# Side-chain preferences of an antibody modelled against a DUF4440 protein

The target was a DUF4440 domain-containing protein from an unclassified Pseudonocardia. The site spanned a helix, neighbouring strands and several loops, including a stretch near the C-terminus.

Target sequence: MVMNPTLADPSPGAALIHALAGADRDAARGLLAPDLVFRALLPPLVVELDDRERVLDLLAGWFPPGGVEELEEVGSGTVLDRHRVSYRVRWHDAAGDRFVFEQQAYYDVGDAGITWMHLLCTGHRSLPEKGER

Starting antibody Fv: VH: QVQLQQSGADLVRPGASVKLSCTASGFFYYSNFIHWVKQRPEQGLEWIGRINLEDGRTKYAPKFQDKATLTADTSSNTAYLQLSSLTSEDTAVYYCGRIKFDNSWGQGTTLTVSS VL: DIVMTQSQKLMSTSVGDRVSITCKASQIVWSRLAWYQQKPGQSPKPLIYLGFLRRTGVPDRFTGSGSGTDFTLTINNVQSDDLADYFCLQEFTTPLTFGAGTKLELK

Co-folded model of the target and the binder:
Amino acid sequence: MVMNPTLADPSPGAALIHALAGADRDAARGLLAPDLVFRALLPPLVVELDDRERVLDLLAGWFPPGGVEELEEVGSGTVLDRHRVSYRVRWHDAAGDRFVFEQQAYYDVGDAGITWMHLLCTGHRSLPEKGER
Amino acid sequence: QVQLQQSGADLVRPGASVKLSCTASGFFYYSNFIHWVKQRPEQGLEWIGRINLEDGRTKYAPKFQDKATLTADTSSNTAYLQLSSLTSEDTAVYYCGRIKFDNSWGQGTTLTVSS
Amino acid sequence: DIVMTQSQKLMSTSVGDRVSITCKASQIVWSRLAWYQQKPGQSPKPLIYLGFLRRTGVPDRFTGSGSGTDFTLTINNVQSDDLADYFCLQEFTTPLTFGAGTKLELK
Repeated sequence: MVMNPTLADPSPGAALIHALAGADRDAARGLLAPDLVFRALLPPLVVELDDRERVLDLLAGWFPPGGVEELEEVGSGTVLDRHRVSYRVRWHDAAGDRFVFEQQAYYDVGDAGITWMHLLCTGHRSLPEKGER
Repeated sequence: QVQLQQSGADLVRPGASVKLSCTASGFFYYSNFIHWVKQRPEQGLEWIGRINLEDGRTKYAPKFQDKATLTADTSSNTAYLQLSSLTSEDTAVYYCGRIKFDNSWGQGTTLTVSS
Repeated sequence: DIVMTQSQKLMSTSVGDRVSITCKASQIVWSRLAWYQQKPGQSPKPLIYLGFLRRTGVPDRFTGSGSGTDFTLTINNVQSDDLADYFCLQEFTTPLTFGAGTKLELK
């Protein structure tokens, strides 16, 4: 006898990344606890924040409004109580230059949303103009 | 950890052309764009344009479209800024840099245009 | 082109003071703004990017704030080594454009 598995609800991390890629700051804000503990390793920086609005400012800076071409969720899951998500983003800036980056995040979820997140970024690589084969 | 080494100071006469160089070395975290910036004491910093070292694609500020030509030699990781029809207004320090993600700047090249 | 306006060309201060240098963009640049320090005979030195993030090695007495069009670089507990020119740069779109600079000098 095989039970049909219940589809898991979209992870809060995946929901956050999709909200950012769609420039939906209110949806993204609702997924973060107001006082979350956040850390990011960005070449060549270490960023530590504990203010949801500052975290949103940082994340929105990596997902420029109207510039995200493609969001690919590379992987997601849980390890014990800790969630993870990894994703690849292709985007362009206002000048039309195209880029790709990948990020990997581990996070915890509490009653008010994501309460803790550590994020790693590969940095940005340029892409050829769209239409190149 | 990108290091940018620029060519040395140059003294040229009006009407000539000059070609300044910028060689990149070290580890690249980000795309291979090299930007060029002009600085004069009373006019501040002006962005000339940028070139992608991988494919040679360029963008220019409108003010410099007819003055500047950006080229690159990918085998030597070197970007070039050619300035044509030189006048005294071209006397300046010229910087190359990796702006936005990896803010590494070259040491600057002083160009003097004098008869 | 996006015009970056630094309304104060010169600011006089004393060691230990708090100084705020402003920069206004003619269009929304979101958080795509950087701050640079430049001393005579030297290349510009990056201080702040994305409006508020300090570069490695920049003392925490330098802070960036603002987004959209109005940006501020604040220097707490000014040191004599902080006497320099300070420029903002918008990195949102080409042509990239700089503020005219604010010179910080000792009273």

Every structure and outcome described here was computed, and no binding was measured. Residues were numbered sequentially along each chain; those labelled heavy or light belong to the antibody, and all others to the target. Each round applied one or two swaps to the baseline, the best design up to that point.

## The helix and the C-terminal loop

The first round swapped light Ser31 to Val, and the predicted consequence for complex formation was a gain. The serine, in CDR-L1, had made no steady contact, whereas valine rested against Asp57 on the target helix. The backbone of light Gly64 also acquired a hydrogen bond to Arg54. The bulkier side chain may have helped seat the light chain on the helix, and it was kept.

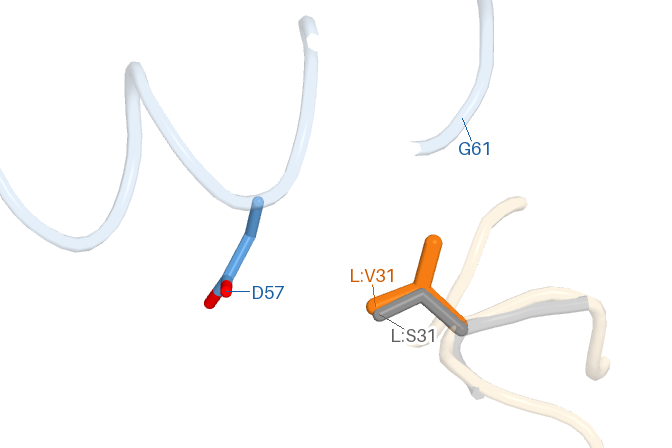
Light Ser31 to Val beside Asp57 and Gly61, with the old side chain in gray, the new one in orange and target residues in blue. Dashes in these pictures mark polar contacts in a single prediction; the text follows the consensus of the predictions, so the two can differ.

Round two combined heavy Asp55 to Tyr with light Arg55 to Leu, and predicted binding moved upward. In CDR-H2, the aspartate had lacked a steady partner, while tyrosine lay along Ser126, Leu127 and Pro128, a partly nonpolar stretch suited to a ring. Light position 55 only grazed Leu45 before and after. The tyrosine therefore seemed the likelier contributor, although this round did not separate the swaps. Both entered the baseline.

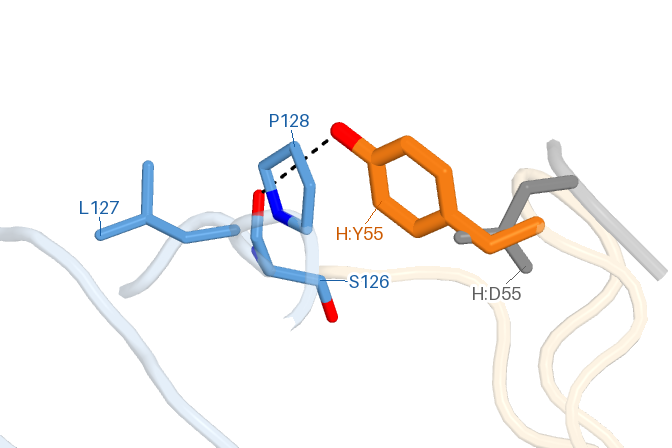
Heavy Asp55 to Tyr, with target Ser126, Leu127 and Pro128.

Under light Phe52 to Asn, in round three, predicted affinity fell sharply. This CDR-L2 phenylalanine had packed against Leu49, Arg54 and Asp57, bridging a strand and the helix. The variant could not be placed on the target with confidence, so its contacts were unknown. A small polar amide was presumably a poor substitute for the broad ring, which was retained.

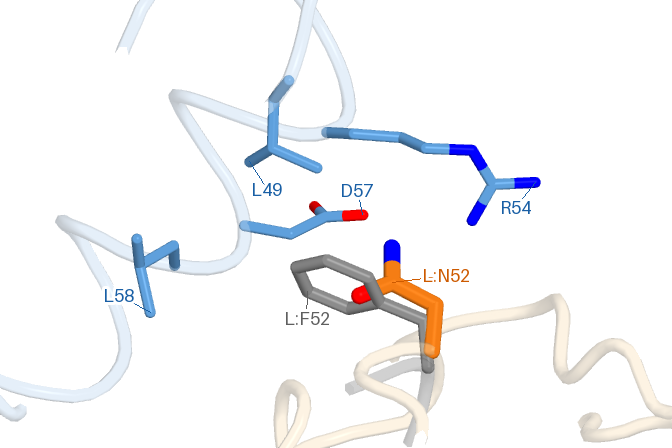
Light Phe52 to Asn, with target Leu49, Arg54, Asp57 and Leu58.

When round four changed heavy Tyr55 to Ala, recognition of the target was predicted to deteriorate severely. No reliable arrangement of the complex emerged, but a methyl group could hardly have covered Ser126, Leu127 and Pro128 as the ring had. This single swap supported the importance of the tyrosine, which stayed in the baseline.

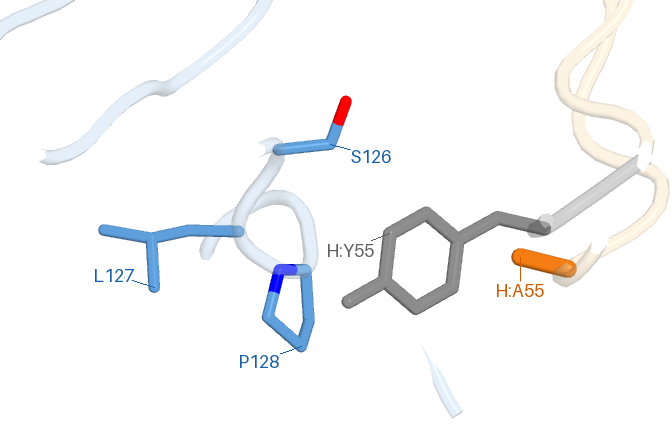
Heavy Tyr55 to Ala, with target Ser126, Leu127 and Pro128.

The fifth variant, heavy Ser31 to Lys, was predicted to bind more strongly than the baseline. The CDR-H1 serine had hydrogen bonded to His124 and Ser126, yet lysine made no steady contact. Its neighbours changed partners: heavy Tyr30 left Pro43, bonded to the Thr122 backbone and packed against Arg125, while heavy Asn32 gained a bond to the His124 backbone. The benefit was probably indirect, arising from a repositioned loop, and lysine was carried forward.

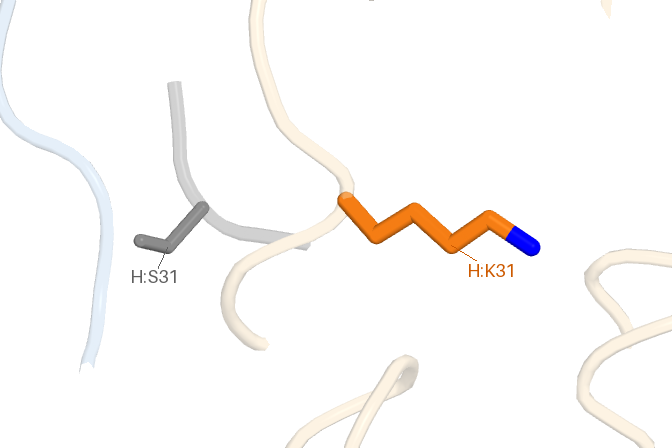
Heavy Ser31 to Lys, with the previous binder superimposed on the new pose.

## The strands and their adjoining turn

Round six paired light Leu53 to Phe with light Thr94 to Pro, and modelled binding dropped steeply. Leucine had touched Val47; phenylalanine also reached Leu49 and Leu58, but the adjacent light Phe52 lost those same partners. Proline kept the threonine's contact with Ala95, while light Thr93 lost Ala94. Competition between the rings, a stiffened CDR-L3, or both could have been responsible, and neither swap was kept.

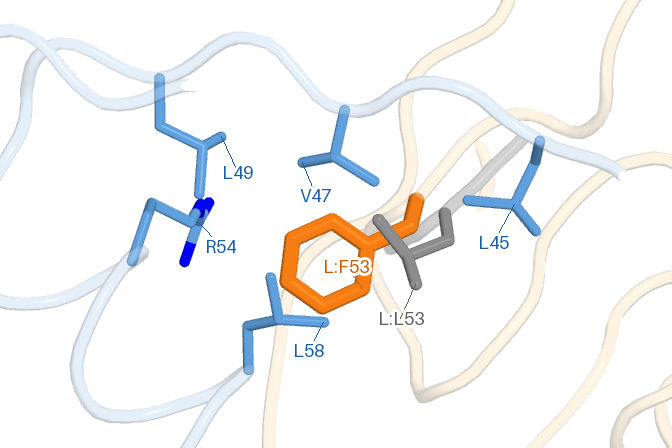
Light Leu53 to Phe, with target Leu45, Val47, Leu49, Arg54 and Leu58.

In round seven, heavy Arg50 to Lys with light Arg32 to Thr made no appreciable difference to predicted complex formation. Lysine preserved the positive charge and the salt bridge to Asp97. Threonine gave up the light arginine's hydrogen bond to the Gly61 backbone and its packing against Gly61 and Trp91. Those contacts were either dispensable or offset by other changes, and the baseline stood.

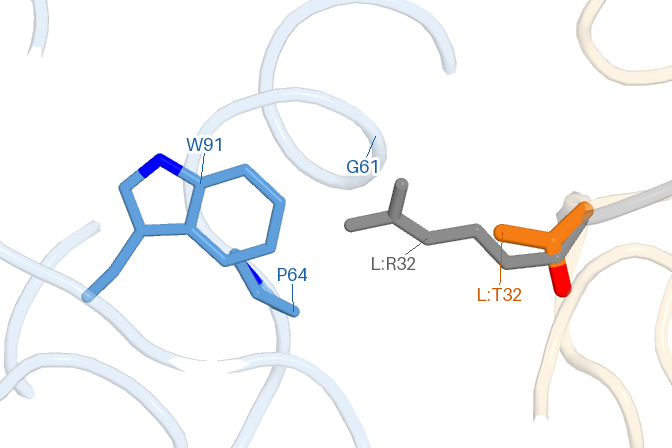
Light Arg32 to Thr, with target Gly61, Pro64 and Trp91.

For heavy Phe33 to Val, in round eight, the direction of predicted binding was steeply downward. The CDR-H1 ring had spanned Asp97, Phe99 and Ser126, whereas valine only brushed Asp97. Heavy Tyr30 and heavy Asn32 also lost their hydrogen bonds to the target backbone. The phenylalanine thus appeared both to fill space and to brace its own loop, and it was retained.

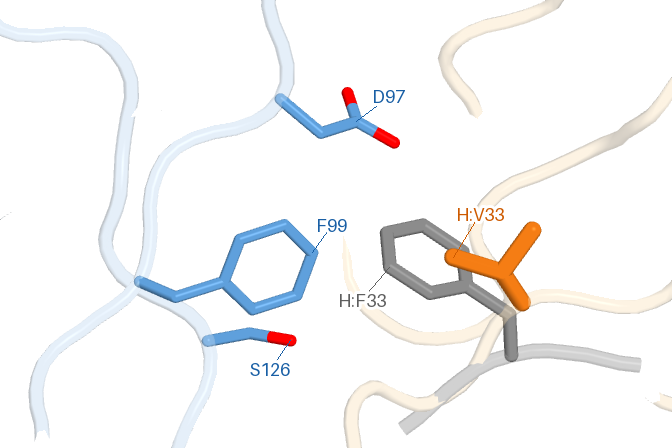
Heavy Phe33 to Val, with target Asp97, Phe99 and Ser126.

Under light Thr93 to Ser, in round nine, computed affinity went down. The CDR-L3 threonine had sat against Ala94 in the target's turn, which serine scarcely reached. Because serine keeps the hydroxyl but lacks the methyl group, the result suggested that this small nonpolar contact mattered. The swap was discarded.

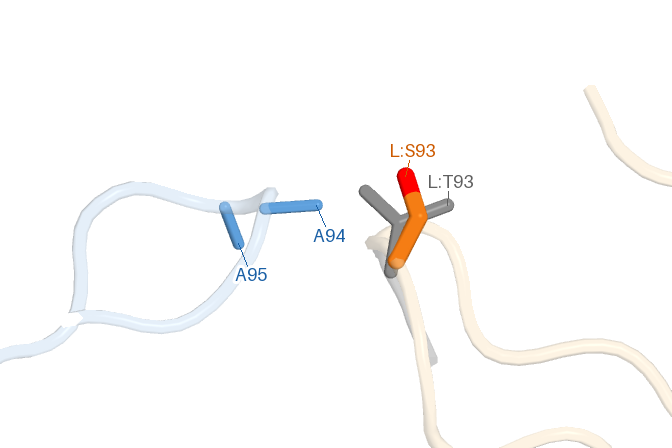
Light Thr93 to Ser, with target Ala94 and Ala95.

## The surface around His124

Round ten introduced heavy Phe101 to Leu and light Phe92 to Asn, and recognition was predicted to deteriorate. In CDR-H3, phenylalanine had contacted Trp91, Phe99 and His124, while leucine lay against Leu42, Pro44 and Leu45 instead. In CDR-L3, asparagine retained little of the ring's contact with Ala94, and light Thr93 lost that partner too. Either missing ring could have accounted for the decline, and the pair was set aside.

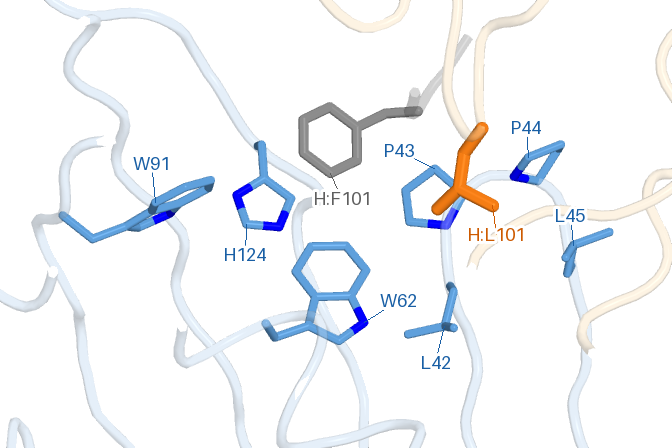
Heavy Phe101 to Leu, with target Leu42 through Leu45, Trp62, Trp91 and His124.

The eleventh variant, heavy Asn32 to Thr, was expected to bind less strongly than the baseline. Asparagine had hydrogen bonded to the backbone of His124 and to both the backbone and side chain of Ser126; threonine held no steady contact. An amide can donate and accept bonds through separate atoms, an arrangement the shorter threonine probably could not reproduce. Asparagine remained.

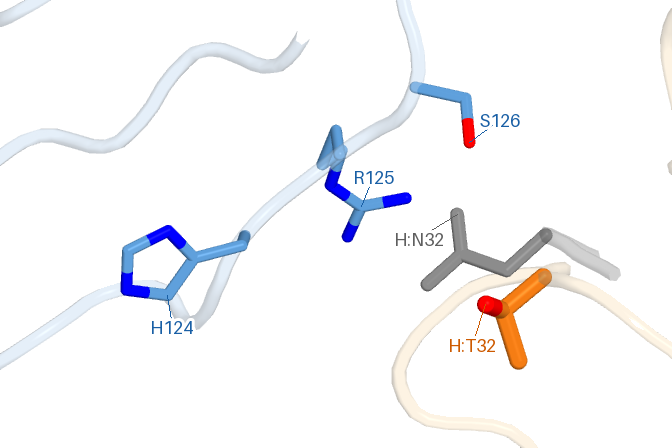
Heavy Asn32 to Thr, with target His124, Arg125 and Ser126.

With heavy Phe101 to Tyr, in round twelve, modelled binding went up. The ring exchanged its packing against Trp91, Phe99 and His124 for Leu42 and Pro43, and the residue gained a hydrogen bond to the His124 backbone. Leucine had also reached Leu42, so the advantage plausibly lay in combining a ring with a hydroxyl. Tyrosine joined the baseline.

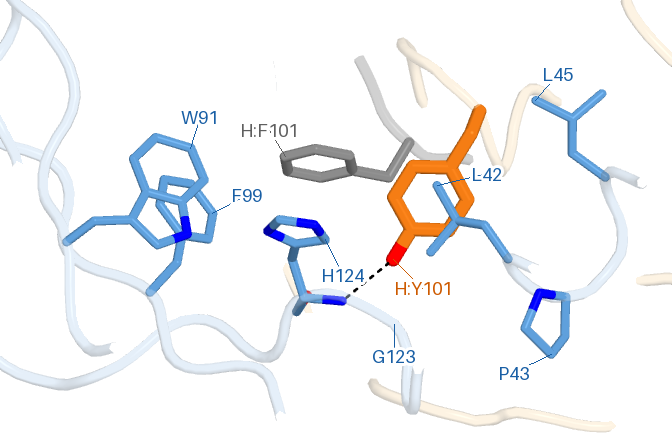
Heavy Phe101 to Tyr, with target residues including Leu42, Pro43, Trp91, Phe99 and His124.

Round thirteen combined heavy Tyr30 to Trp with light Leu53 to Ile, and the predicted consequence was a gain in complex formation. Tryptophan preserved the bond to the Thr122 backbone and the packing along Gly123, His124 and Arg125. Isoleucine kept Val47 and added Leu58 without displacing light Phe52. Nearby, heavy Tyr101 gained packing against Leu45 and His124, and heavy Asp102 against Pro44. A broader ring or a better-shaped aliphatic group could each have helped, and both were carried forward.

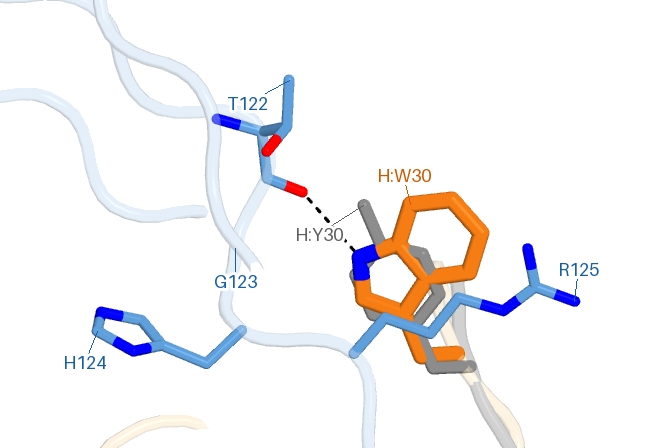
Heavy Tyr30 to Trp, with target Thr122, Gly123, His124 and Arg125.

## The flanking loops and the end of the helix

Heavy Tyr29 to Phe, in round fourteen, moved predicted binding in neither direction. Both rings rested on Pro43, suggesting that the hydroxyl added little to this aromatic contact with proline. The baseline kept its tyrosine.

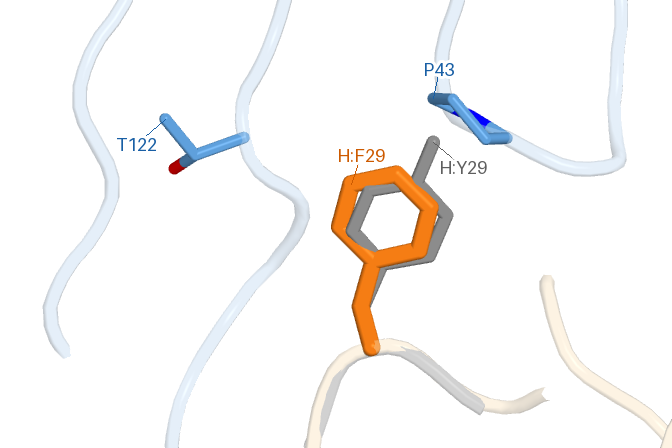
Heavy Tyr29 to Phe, with target Pro43 and Thr122.

Under heavy Arg57 to Lys, in round fifteen, computed affinity held roughly steady. The CDR-H2 arginine had leaned on Glu129, whereas lysine formed a salt bridge with Glu132. A charge pair so near the target's terminus may have been too mobile or solvent-exposed to add much, and the swap was not adopted.

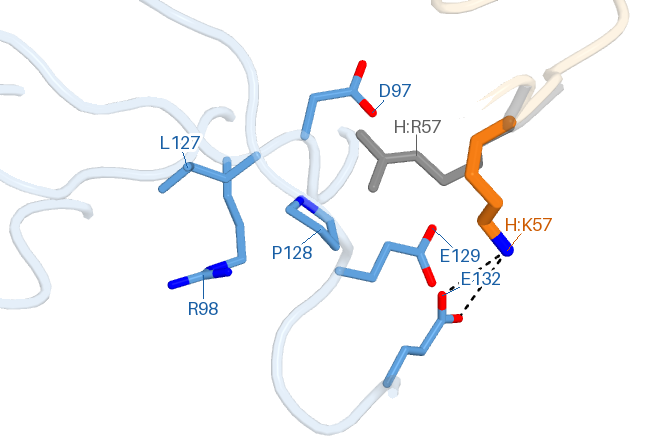
Heavy Arg57 to Lys, with target residues including Pro128, Glu129 and Glu132.

When round sixteen changed light Leu50 to Phe, recognition was predicted to continue essentially unaltered. The CDR-L2 leucine had touched Gly61, and the ring extended this contact to Leu58 and Trp62. The helix apparently accommodated either side chain, though the contacts did not explain why wider packing brought no benefit. Leucine stayed.

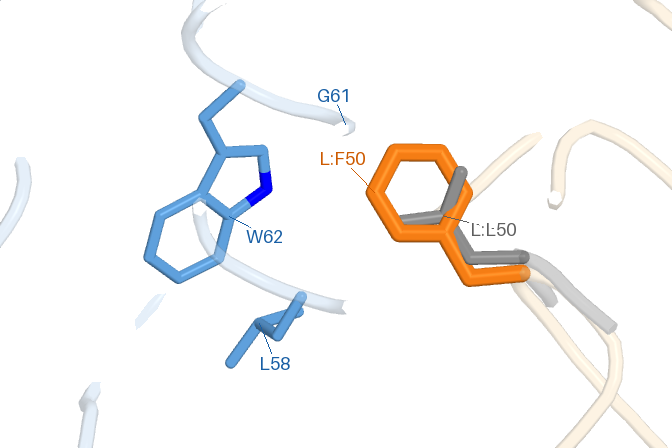
Light Leu50 to Phe, with target Leu58, Gly61 and Trp62.

The seventeenth variant, heavy Trp30 to Ile with heavy Asn52 to Asp, was predicted to bind less strongly than the baseline. Isoleucine still lay along Gly123, His124 and Arg125 but lacked the bond to Thr122, which both tyrosine and tryptophan had supplied. Aspartate kept the asparagine's hydrogen bond to Ser126, while heavy Phe33 lost contact with that serine. The missing bond or the added negative charge may have been costly, and both swaps were dropped.

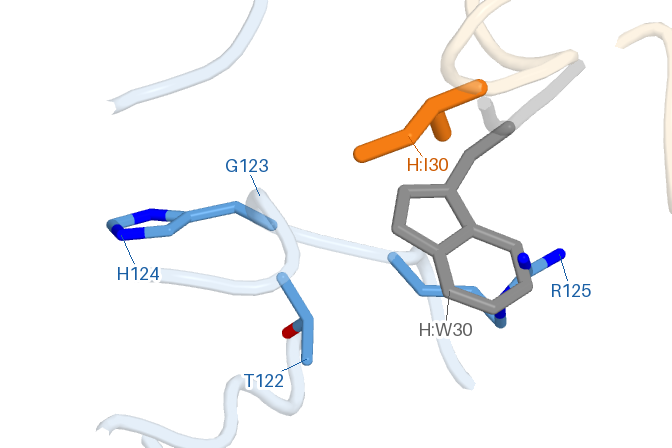
Heavy Trp30 to Ile, with target Thr122, Gly123, His124 and Arg125.

## The interface as a whole

The best design was that of round thirteen. Its heavy chain carried Tyr30 to Trp, Ser31 to Lys, Asp55 to Tyr and Phe101 to Tyr, and its light chain carried Ser31 to Val, Leu53 to Ile and Arg55 to Leu. It was predicted to bind far better than the starting antibody, with a confidently modelled interface.

Final sequence: VH: QVQLQQSGADLVRPGASVKLSCTASGFFYWKNFIHWVKQRPEQGLEWIGRINLEYGRTKYAPKFQDKATLTADTSSNTAYLQLSSLTSEDTAVYYCGRIKYDNSWGQGTTLTVSS VL: DIVMTQSQKLMSTSVGDRVSITCKASQIVWVRLAWYQQKPGQSPKPLIYLGFIRLTGVPDRFTGSGSGTDFTLTINNVQSDDLADYFCLQEFTTPLTFGAGTKLELK

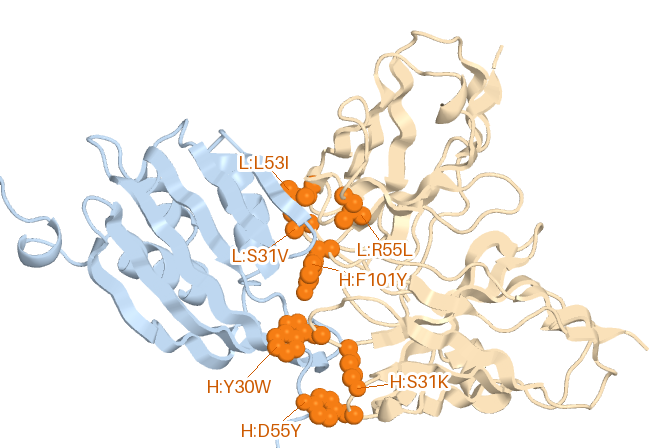
The final complex, with the target in pale blue, the antibody in pale orange and side chains that differ from the start as orange spheres.

The predictions most clearly favored aromatic side chains at three positions: light Phe52 between Leu49 and the helix, heavy Phe33 across Asp97, Phe99 and Ser126, and heavy Tyr55 over Leu127 and Pro128. They also favored hydrogen bonds to the backbone of the C-terminal loop, from an amide at heavy 32, a tyrosine at heavy 101 and, less certainly, a ring bearing a donor at heavy 30. Threonine was preferred to serine at light 93. Lysine at heavy 31 and valine at light 31 helped, although neither held a steady contact in the final model.

The predictions argued against replacing the three central rings with small side chains or shortening heavy Asn32. Paired swaps gave more tentative warnings against a ring at light 53, proline at light 94, an acid at heavy 52, and loss of the rings at heavy 30, heavy 101 or light 92. Conservative swaps were tolerated at heavy 29, heavy 57 and light 50, and either basic residue at heavy 50 paired with Asp97. Overall, the models favored well-placed rings and backbone hydrogen bonds, and additional contacts alone did not ensure stronger predicted binding.